The target is an Hsp20/alpha crystallin family protein from an Anaerolineae bacterium.

Target sequence: MSDRLLYSQIRYDRMQVLQQHFATMEGARFRPPTDVYETEDAVVVIIEVAGLQEDQFEISLSEADRVLTVVGRRQSHGADAGRVTFHQLEIPYGVFAVDVPVPWPLQDAQHSTAAYNDGFLVITLPKAQPRHVPVRVVGEQASG

Starting minibinder: QPPPYTRAAWARREKIYEAADAEAQAILEDEDGSDDERSERIFDAIVDPWHRVTGDNFVRIRIQ

The predicted pose of the binder on its target:
Amino acid sequence: MSDRLLYSQIRYDRMQVLQQHFATMEGARFRPPTDVYETEDAVVVIIEVAGLQEDQFEISLSEADRVLTVVGRRQSHGADAGRVTFHQLEIPYGVFAVDVPVPWPLQDAQHSTAAYNDGFLVITLPKAQPRHVPVRVVGEQASG
Amino acid sequence: QPPPYTRAAWARREKIYEAADAEAQAILEDEDGSDDERSERIFDAIVDPWHRVTGDNFVRIRIQ
């Protein structure tokens, strides 16, 4: 009885670690908190996800779909080896994907930028500038 | 207000996501390698289908 109970506990602990690593892939969603807002000049997307390296993100913009996609991978603490007992597991690890439909029109995606600092990925998508209508009346403001 | 997906965009992405989930499940059942190695393979398996979905107008955005 005790040996079977211990074996079942070890298997349960490992299954919980694996499920946390791949929760996005098994129907549970690892979806980092994400904000999307507009300024006069840009659409800004902010994703709160700590503990990644820059090469653990893939950021792409589809003009055809008008969707920004961010795929990322957060490495675990290495608890997949040896005997480990977990008392609480809430932090998701593994792969996540965030699809963000974005307002249009935007400038060509080559003008877009991204920065990752302090666990925040900030993506800036400049808006297409409206075409200026020529002004026939000359009236320049002096800058003050 | 963020715009909704178009119907076509939603349908394409659901199919790609379902295929990526199936591939990821197969990788999870592979006993070779560490959890990090499997996670990297899953990352690549998701990224490849997204490149195909975004097709002709796909552009990567680099972190500065």

All structures and outcomes described here come from computation, and none from experiment.

## Mutant 1: Q25R+W50L

With Q25R+W50L, the binder is predicted to hold the target more tightly than the starting design does. Position 25, in the first helix, makes no lasting contact before or after. In the second helix, W50 rests on target T69, whereas the smaller leucine only grazes T69 and V71. The binder shifts, bringing its Y17 against target A97. Removing bulk may allow this fit, but neither edit is tested alone. Both carry forward as the running best.

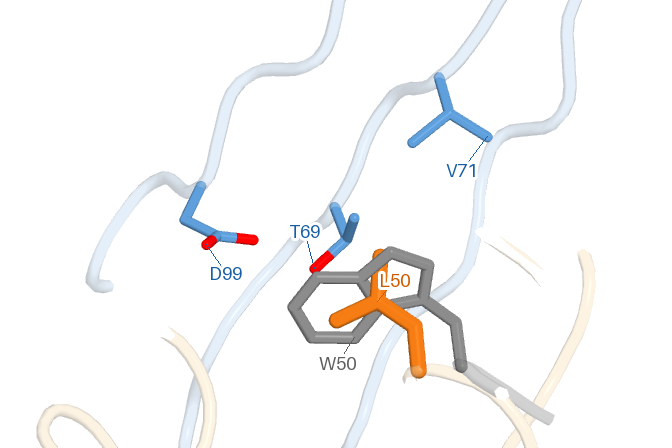
W50L beside target T69 and V71, with the old side chain gray, the new one orange and target residues blue. Here and below, any dashes link polar atoms that lie close in one sampled model; a bond that most other predictions lack is treated as absent in the text.

## Mutant 2: W10I

Predicted affinity improves after W10I. This first-helix tryptophan lies across target V67, D99 and P101. Isoleucine keeps the nonpolar partners, V67 and P101, while binder P2 reaches P101 and binder Y5 gains a hydrogen bond to target R66. A compact hydrophobic side chain may let the binder's N-terminal end settle more comfortably. W10I joins the running best.

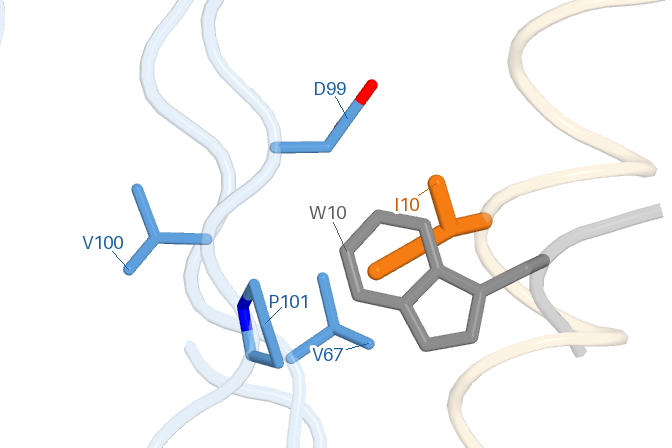
W10I beside target V67, D99 and P101.

## Mutant 3: A24I

For the A24I mutant, the modelled interface binds worse. Both alanine and isoleucine touch target A28 from the first helix, so the added bulk finds no new partner, and binder I46 loses its contact with target R29. The branched side chain may fit less well against this target loop. Alanine stays.

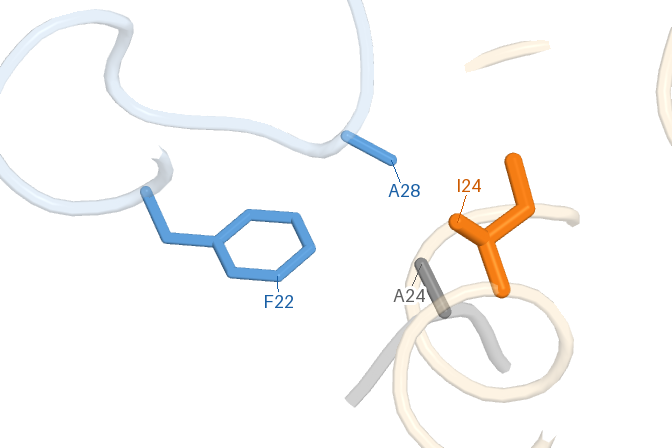
A24I near target F22 and A28.

## Mutant 4: Q64R

With Q64R, the binder is expected to bind about as well as the running best. Its last residue forms a backbone-to-backbone hydrogen bond with target A114 in either case, which probably explains why the side chain matters little. The edit is not kept.

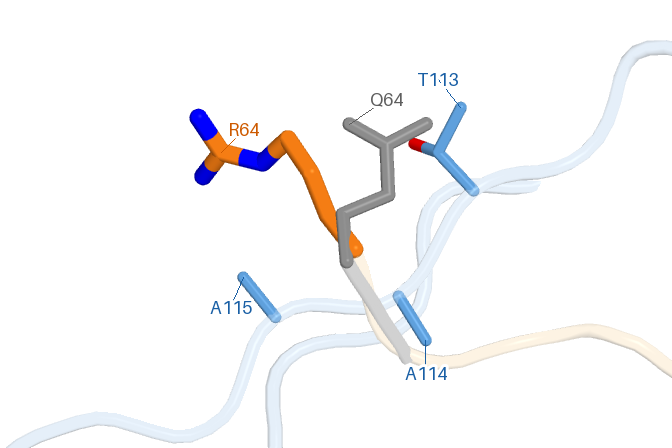
Q64R alongside target T113, A114 and A115.

## Mutant 5: I46M+F58H

Computed affinity falls sharply after I46M+F58H. In the second helix, I46 contacts target A28, R29 and V95; the longer methionine gives up R29 and spreads to M25, G27 and V71. In the binder's C-terminal tail, F58 lies against target S60, which the more polar histidine only brushes. The binder also moves on the target. Either edit could be responsible, and both are dropped.

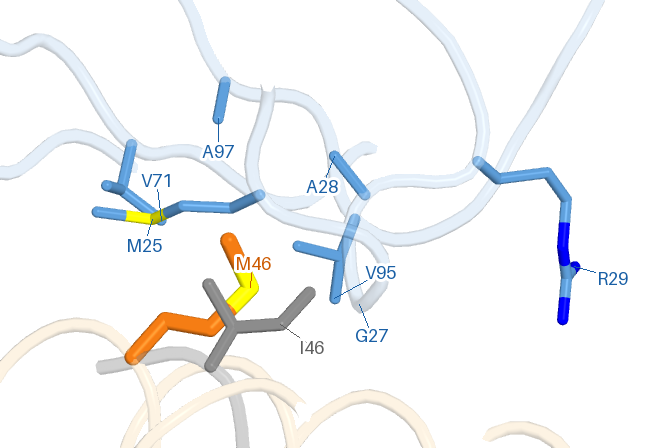
I46M among target M25, G27, A28, R29, V71 and V95.

## Mutant 6: R13E+E40D

For the R13E+E40D mutant, the interface is predicted to bind far worse. In the running best, first-helix R13 forms salt bridges with target D65 and D99, hydrogen-bonds to T69 and leans on V67, while second-helix E40 hardly reaches target R73. The mutant cannot be placed reliably, so its contacts are unknown. Repulsion between the new glutamate and the target aspartates is a plausible cause, though E40D may contribute. Neither edit is kept.

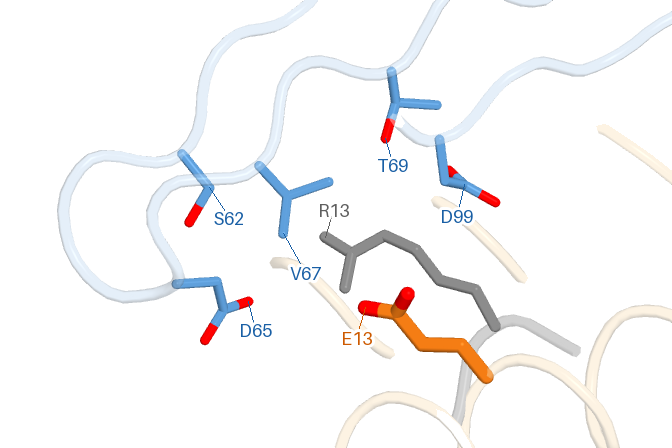
R13E near target D65, V67, T69 and D99, with the mutant laid onto the earlier design's pose.

## Mutant 7: Y5G

With Y5G, the binder is modelled to bind much like the running best. Near the start of the first helix, Y5 touches target D65 and R66 and hydrogen-bonds to the latter. Glycine gives all of this up at no clear cost, suggesting that the tyrosine brings little net benefit. The running best is unchanged.

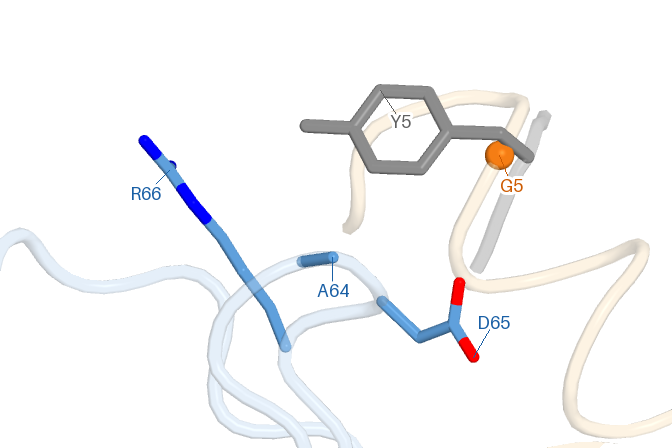
Y5G beside target A64, D65 and R66.

## Mutant 8: Y5R+R13S

Predicted affinity is greatly reduced after Y5R+R13S. Binder R5 touches target D65 but not R66. The short serine at 13 keeps only a hydrogen bond to D65, with no salt bridges, and the binder repositions. Since position 5 tolerates glycine, losing R13 is the likelier cause, although the edits are not separated. Both are discarded.

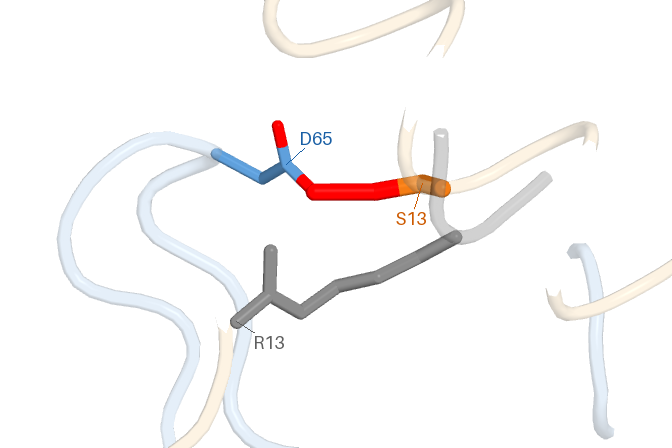
R13S near target D65, with the old binder laid onto the new pose.

## Mutant 9: R13K+D35P

For the R13K+D35P mutant, the computed interface binds much worse. Lysine preserves the salt bridge to target D99 and the hydrogen bond to T69, but loses D65 and V67. Its single amino group may be unable to span the aspartates as arginine's broad guanidinium does. Proline, early in the second helix, touches target L18 where D35 touched F22, and could share the blame. Neither edit carries forward.

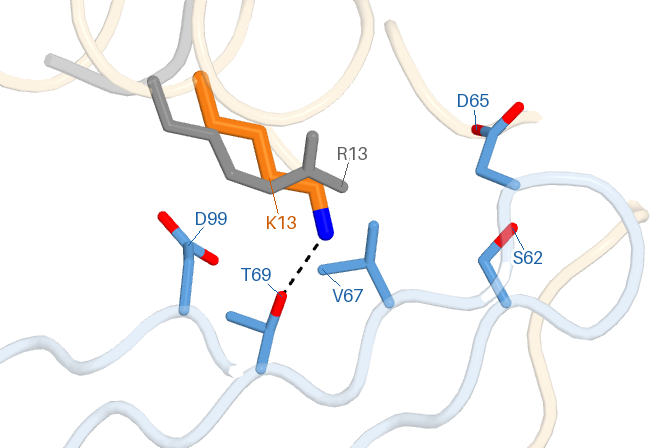
R13K among target D65, V67, T69 and D99.

## Mutant 10: R13L

With R13L, the binder is predicted to hold the target far more loosely. Leucine touches target L18 and D99 in an altered pose, but can form neither the salt bridges nor the side-chain hydrogen bond of arginine. This lone edit isolates position 13 and suggests that nonpolar contact cannot replace its charged network. R13 stays.

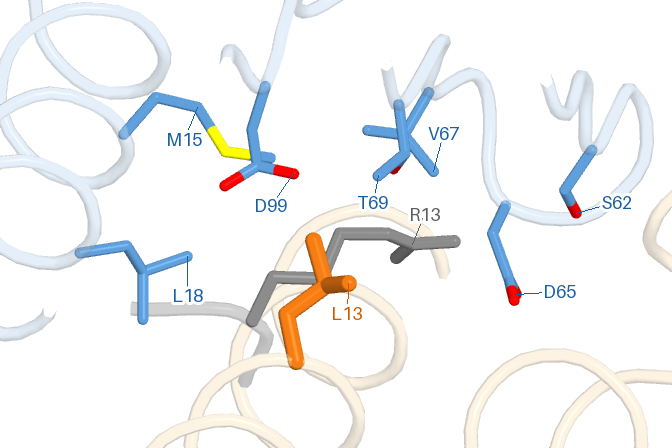
R13L with target L18, D65, V67, T69 and D99.

## Mutant 11: Y5F

Modelled affinity improves after Y5F. The ring still lies against target D65 and R66, but the hydrogen bond to R66 is gone, and binder I10 trades target P101 for D99. As with glycine, that hydrogen bond appears dispensable, though the contacts do not explain the gain. Y5F enters the running best.

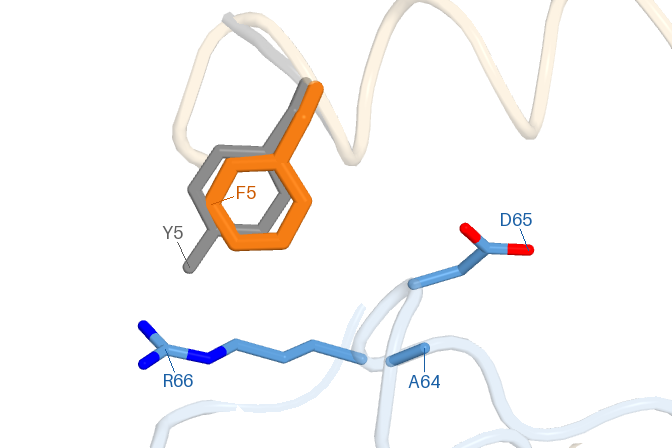
Y5F beside target A64, D65 and R66.

## Mutant 12: E14L+I46M

For the E14L+I46M mutant, the interface is expected to bind far worse. First-helix E14 forms salt bridges with target R29 and R31, despite lying near the like-charged D99; leucine finds no stable partner. Methionine at 46 again leaves R29, and the binder shifts. The loss of these links to the target arginines may underlie the decline. Both edits are set aside.

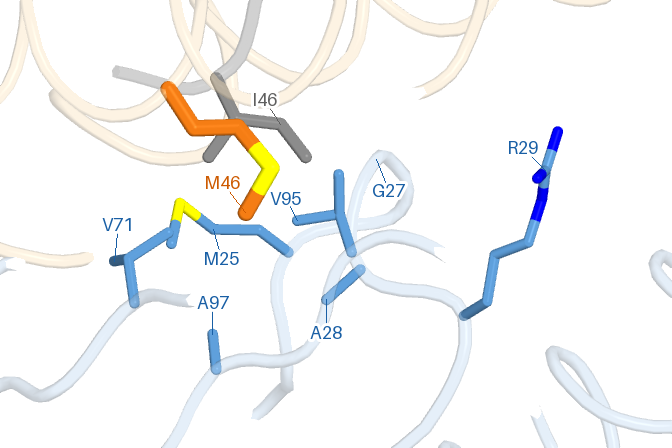
I46M among target M25, G27, R29, V71 and V95.

## Mutant 13: E14L+L28E

With E14L+L28E, the binder is computed to bind much more loosely. L14 touches target H21 in a changed pose, without the salt bridges to R29 and R31. Late in the first helix, L28 sits against L18, Q19 and F22 of a target helix, whereas glutamate makes no persistent contact, as might be expected of a charge beside a largely nonpolar patch. The cost cannot be divided between the edits, and neither is kept.

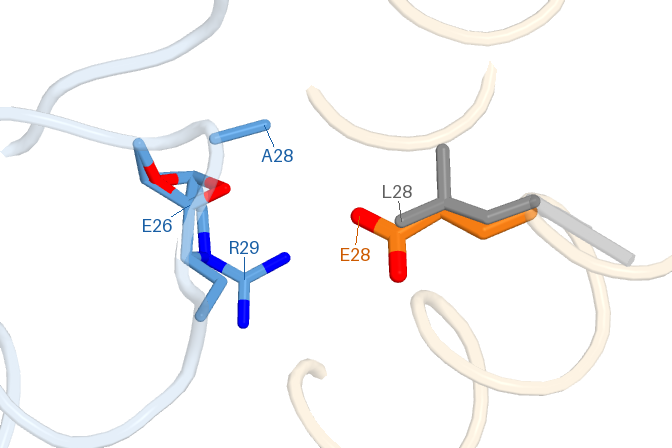
L28E near target E26, A28 and R29, with the old binder laid onto the new pose.

## Mutant 14: F58H

Predicted affinity is reduced after F58H. Phenylalanine's contact with target S60 gives way to a glancing approach to S60 and L61, and the binder moves enough that its F5 leaves target D65 and R66. The larger, less polar ring may help seat the tail. F58 stays.

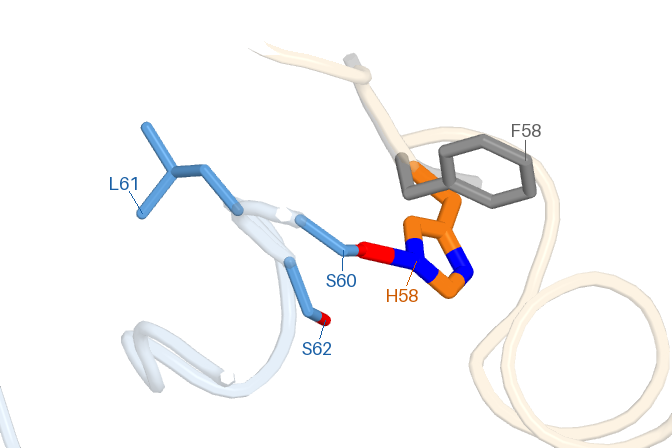
F58H alongside target S60, L61 and S62.

## Mutant 15: I46M+Q64R

For the I46M+Q64R mutant, the modelled interface binds worse. R64 retains the backbone bond to target A114, while M46 exchanges target A28 and R29 for V71 and A97. Q64R alone makes little difference on an earlier design, so suspicion falls on methionine, which loses R29 in every mutant that carries it. The running best stands.

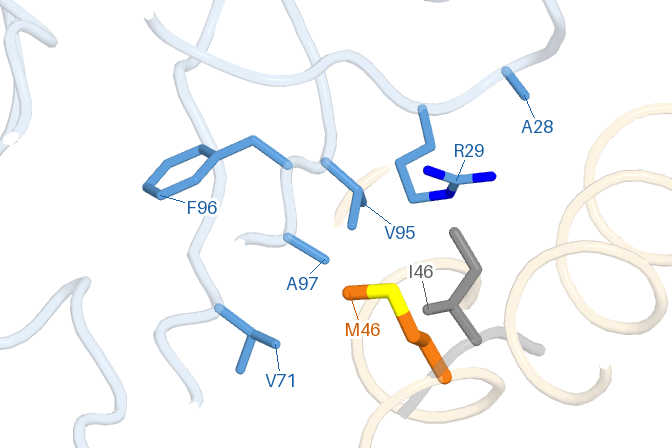
I46M among target A28, R29, V71, V95 and A97.

## Mutant 16: R13K+Y17L

With R13K+Y17L, the binder is predicted to bind far more weakly. R13 and Y17 lie one helical turn apart and both engage target D99, with the tyrosine also resting on target R29 and A97. No dependable placement emerges for the mutant, so a weakened hold around D99 is only an inference. Both edits are dropped.

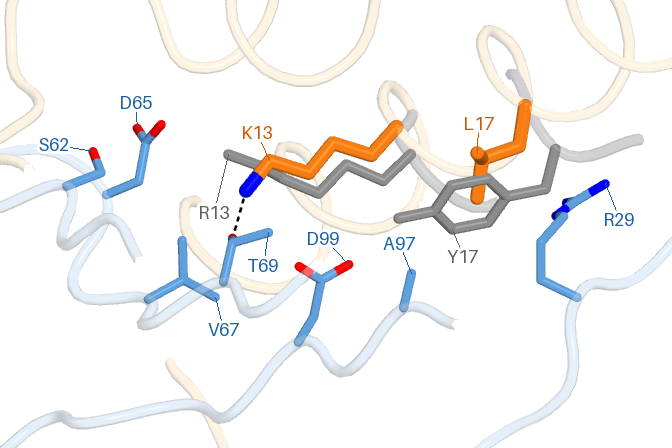
R13K+Y17L with target R29, D65, T69, A97 and D99.

## Mutant 17: Y17L

Computed affinity drops steeply after Y17L alone. Leucine keeps target R29 but loses A97 and D99, including the hydrogen bond. The salt bridges from binder R12 to target D65 and from binder R13 to target D99 also disappear. Tyrosine's reach and hydroxyl thus seem to support the neighbouring charged network, and Y17 stays.

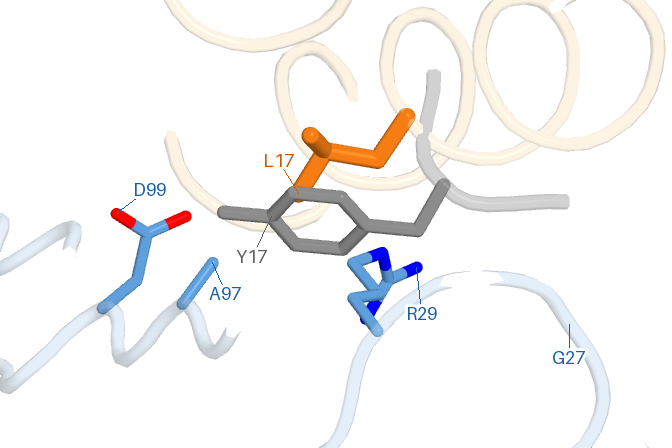
Y17L near target R29, A97 and D99.

## Mutant 18: F5H+L28V

For the F5H+L28V mutant, the predicted interface binds about the same. Histidine keeps target D65, loses R66 and hydrogen-bonds to the backbone of A64. The shorter valine retains only target L18, while binder E29 and R38 pick up target M15 and F22, respectively. Both edits may be tolerated, or their effects may cancel. Neither is adopted.

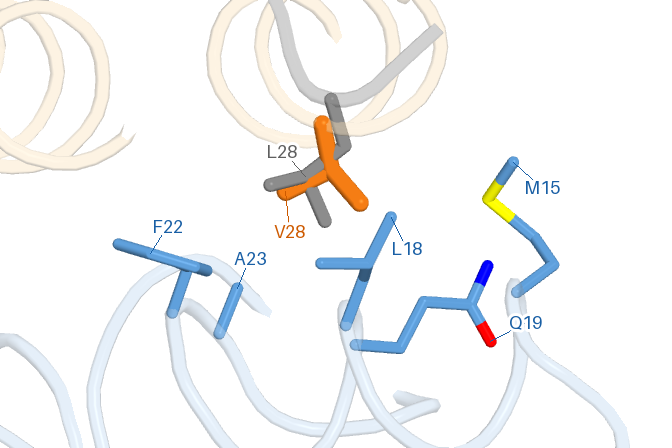
L28V beside target M15, L18, Q19 and F22.

## What the target wants

The best design overall carries Y5F+W10I+Q25R+W50L. It is predicted to bind far better than the start, and its interface is modelled with confidence.

Final sequence: QPPPFTRAAIARREKIYEAADAEARAILEDEDGSDDERSERIFDAIVDPLHRVTGDNFVRIRIQ

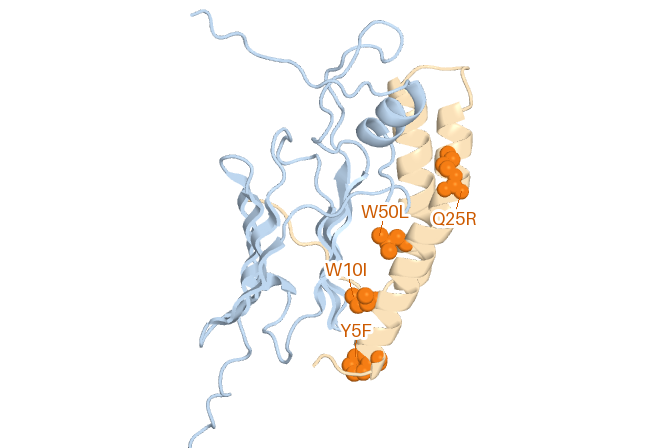
The final complex, with the target pale blue, the binder pale orange and side chains that differ from the start as orange spheres.

The predictions favor a first helix that complements the target's charges: arginine at 13 spanning target D65 and D99, and tyrosine at 17 hydrogen-bonding to D99. Glutamate at 14, facing target R29 and R31, also appears valuable, though it is replaced only in paired edits.

Around this polar centre, they favor nonpolar side chains of particular sizes: isoleucine over tryptophan at 10, alanine over isoleucine at 24, and phenylalanine over histidine at 58. Paired edits point less firmly to isoleucine at 46, an aliphatic residue at 28, and leucine at 50 together with arginine at 25. Position 5 prefers phenylalanine to tyrosine but is fairly permissive, and position 64 accepts glutamine or arginine.

In the model, the binder's tail is held by backbone hydrogen bonds from V59, I61 and Q64 to target L61, I59 and A114, respectively. Binder I63 lies against target F57, I59 and L121, and binder F43 against target V71 and V95, but no mutant tests these side chains. The predictions argue against replacing R13 or Y17, enlarging A24 or putting histidine at 58, and, more tentatively, against methionine at 46, leucine at 14 or a negative charge at 28.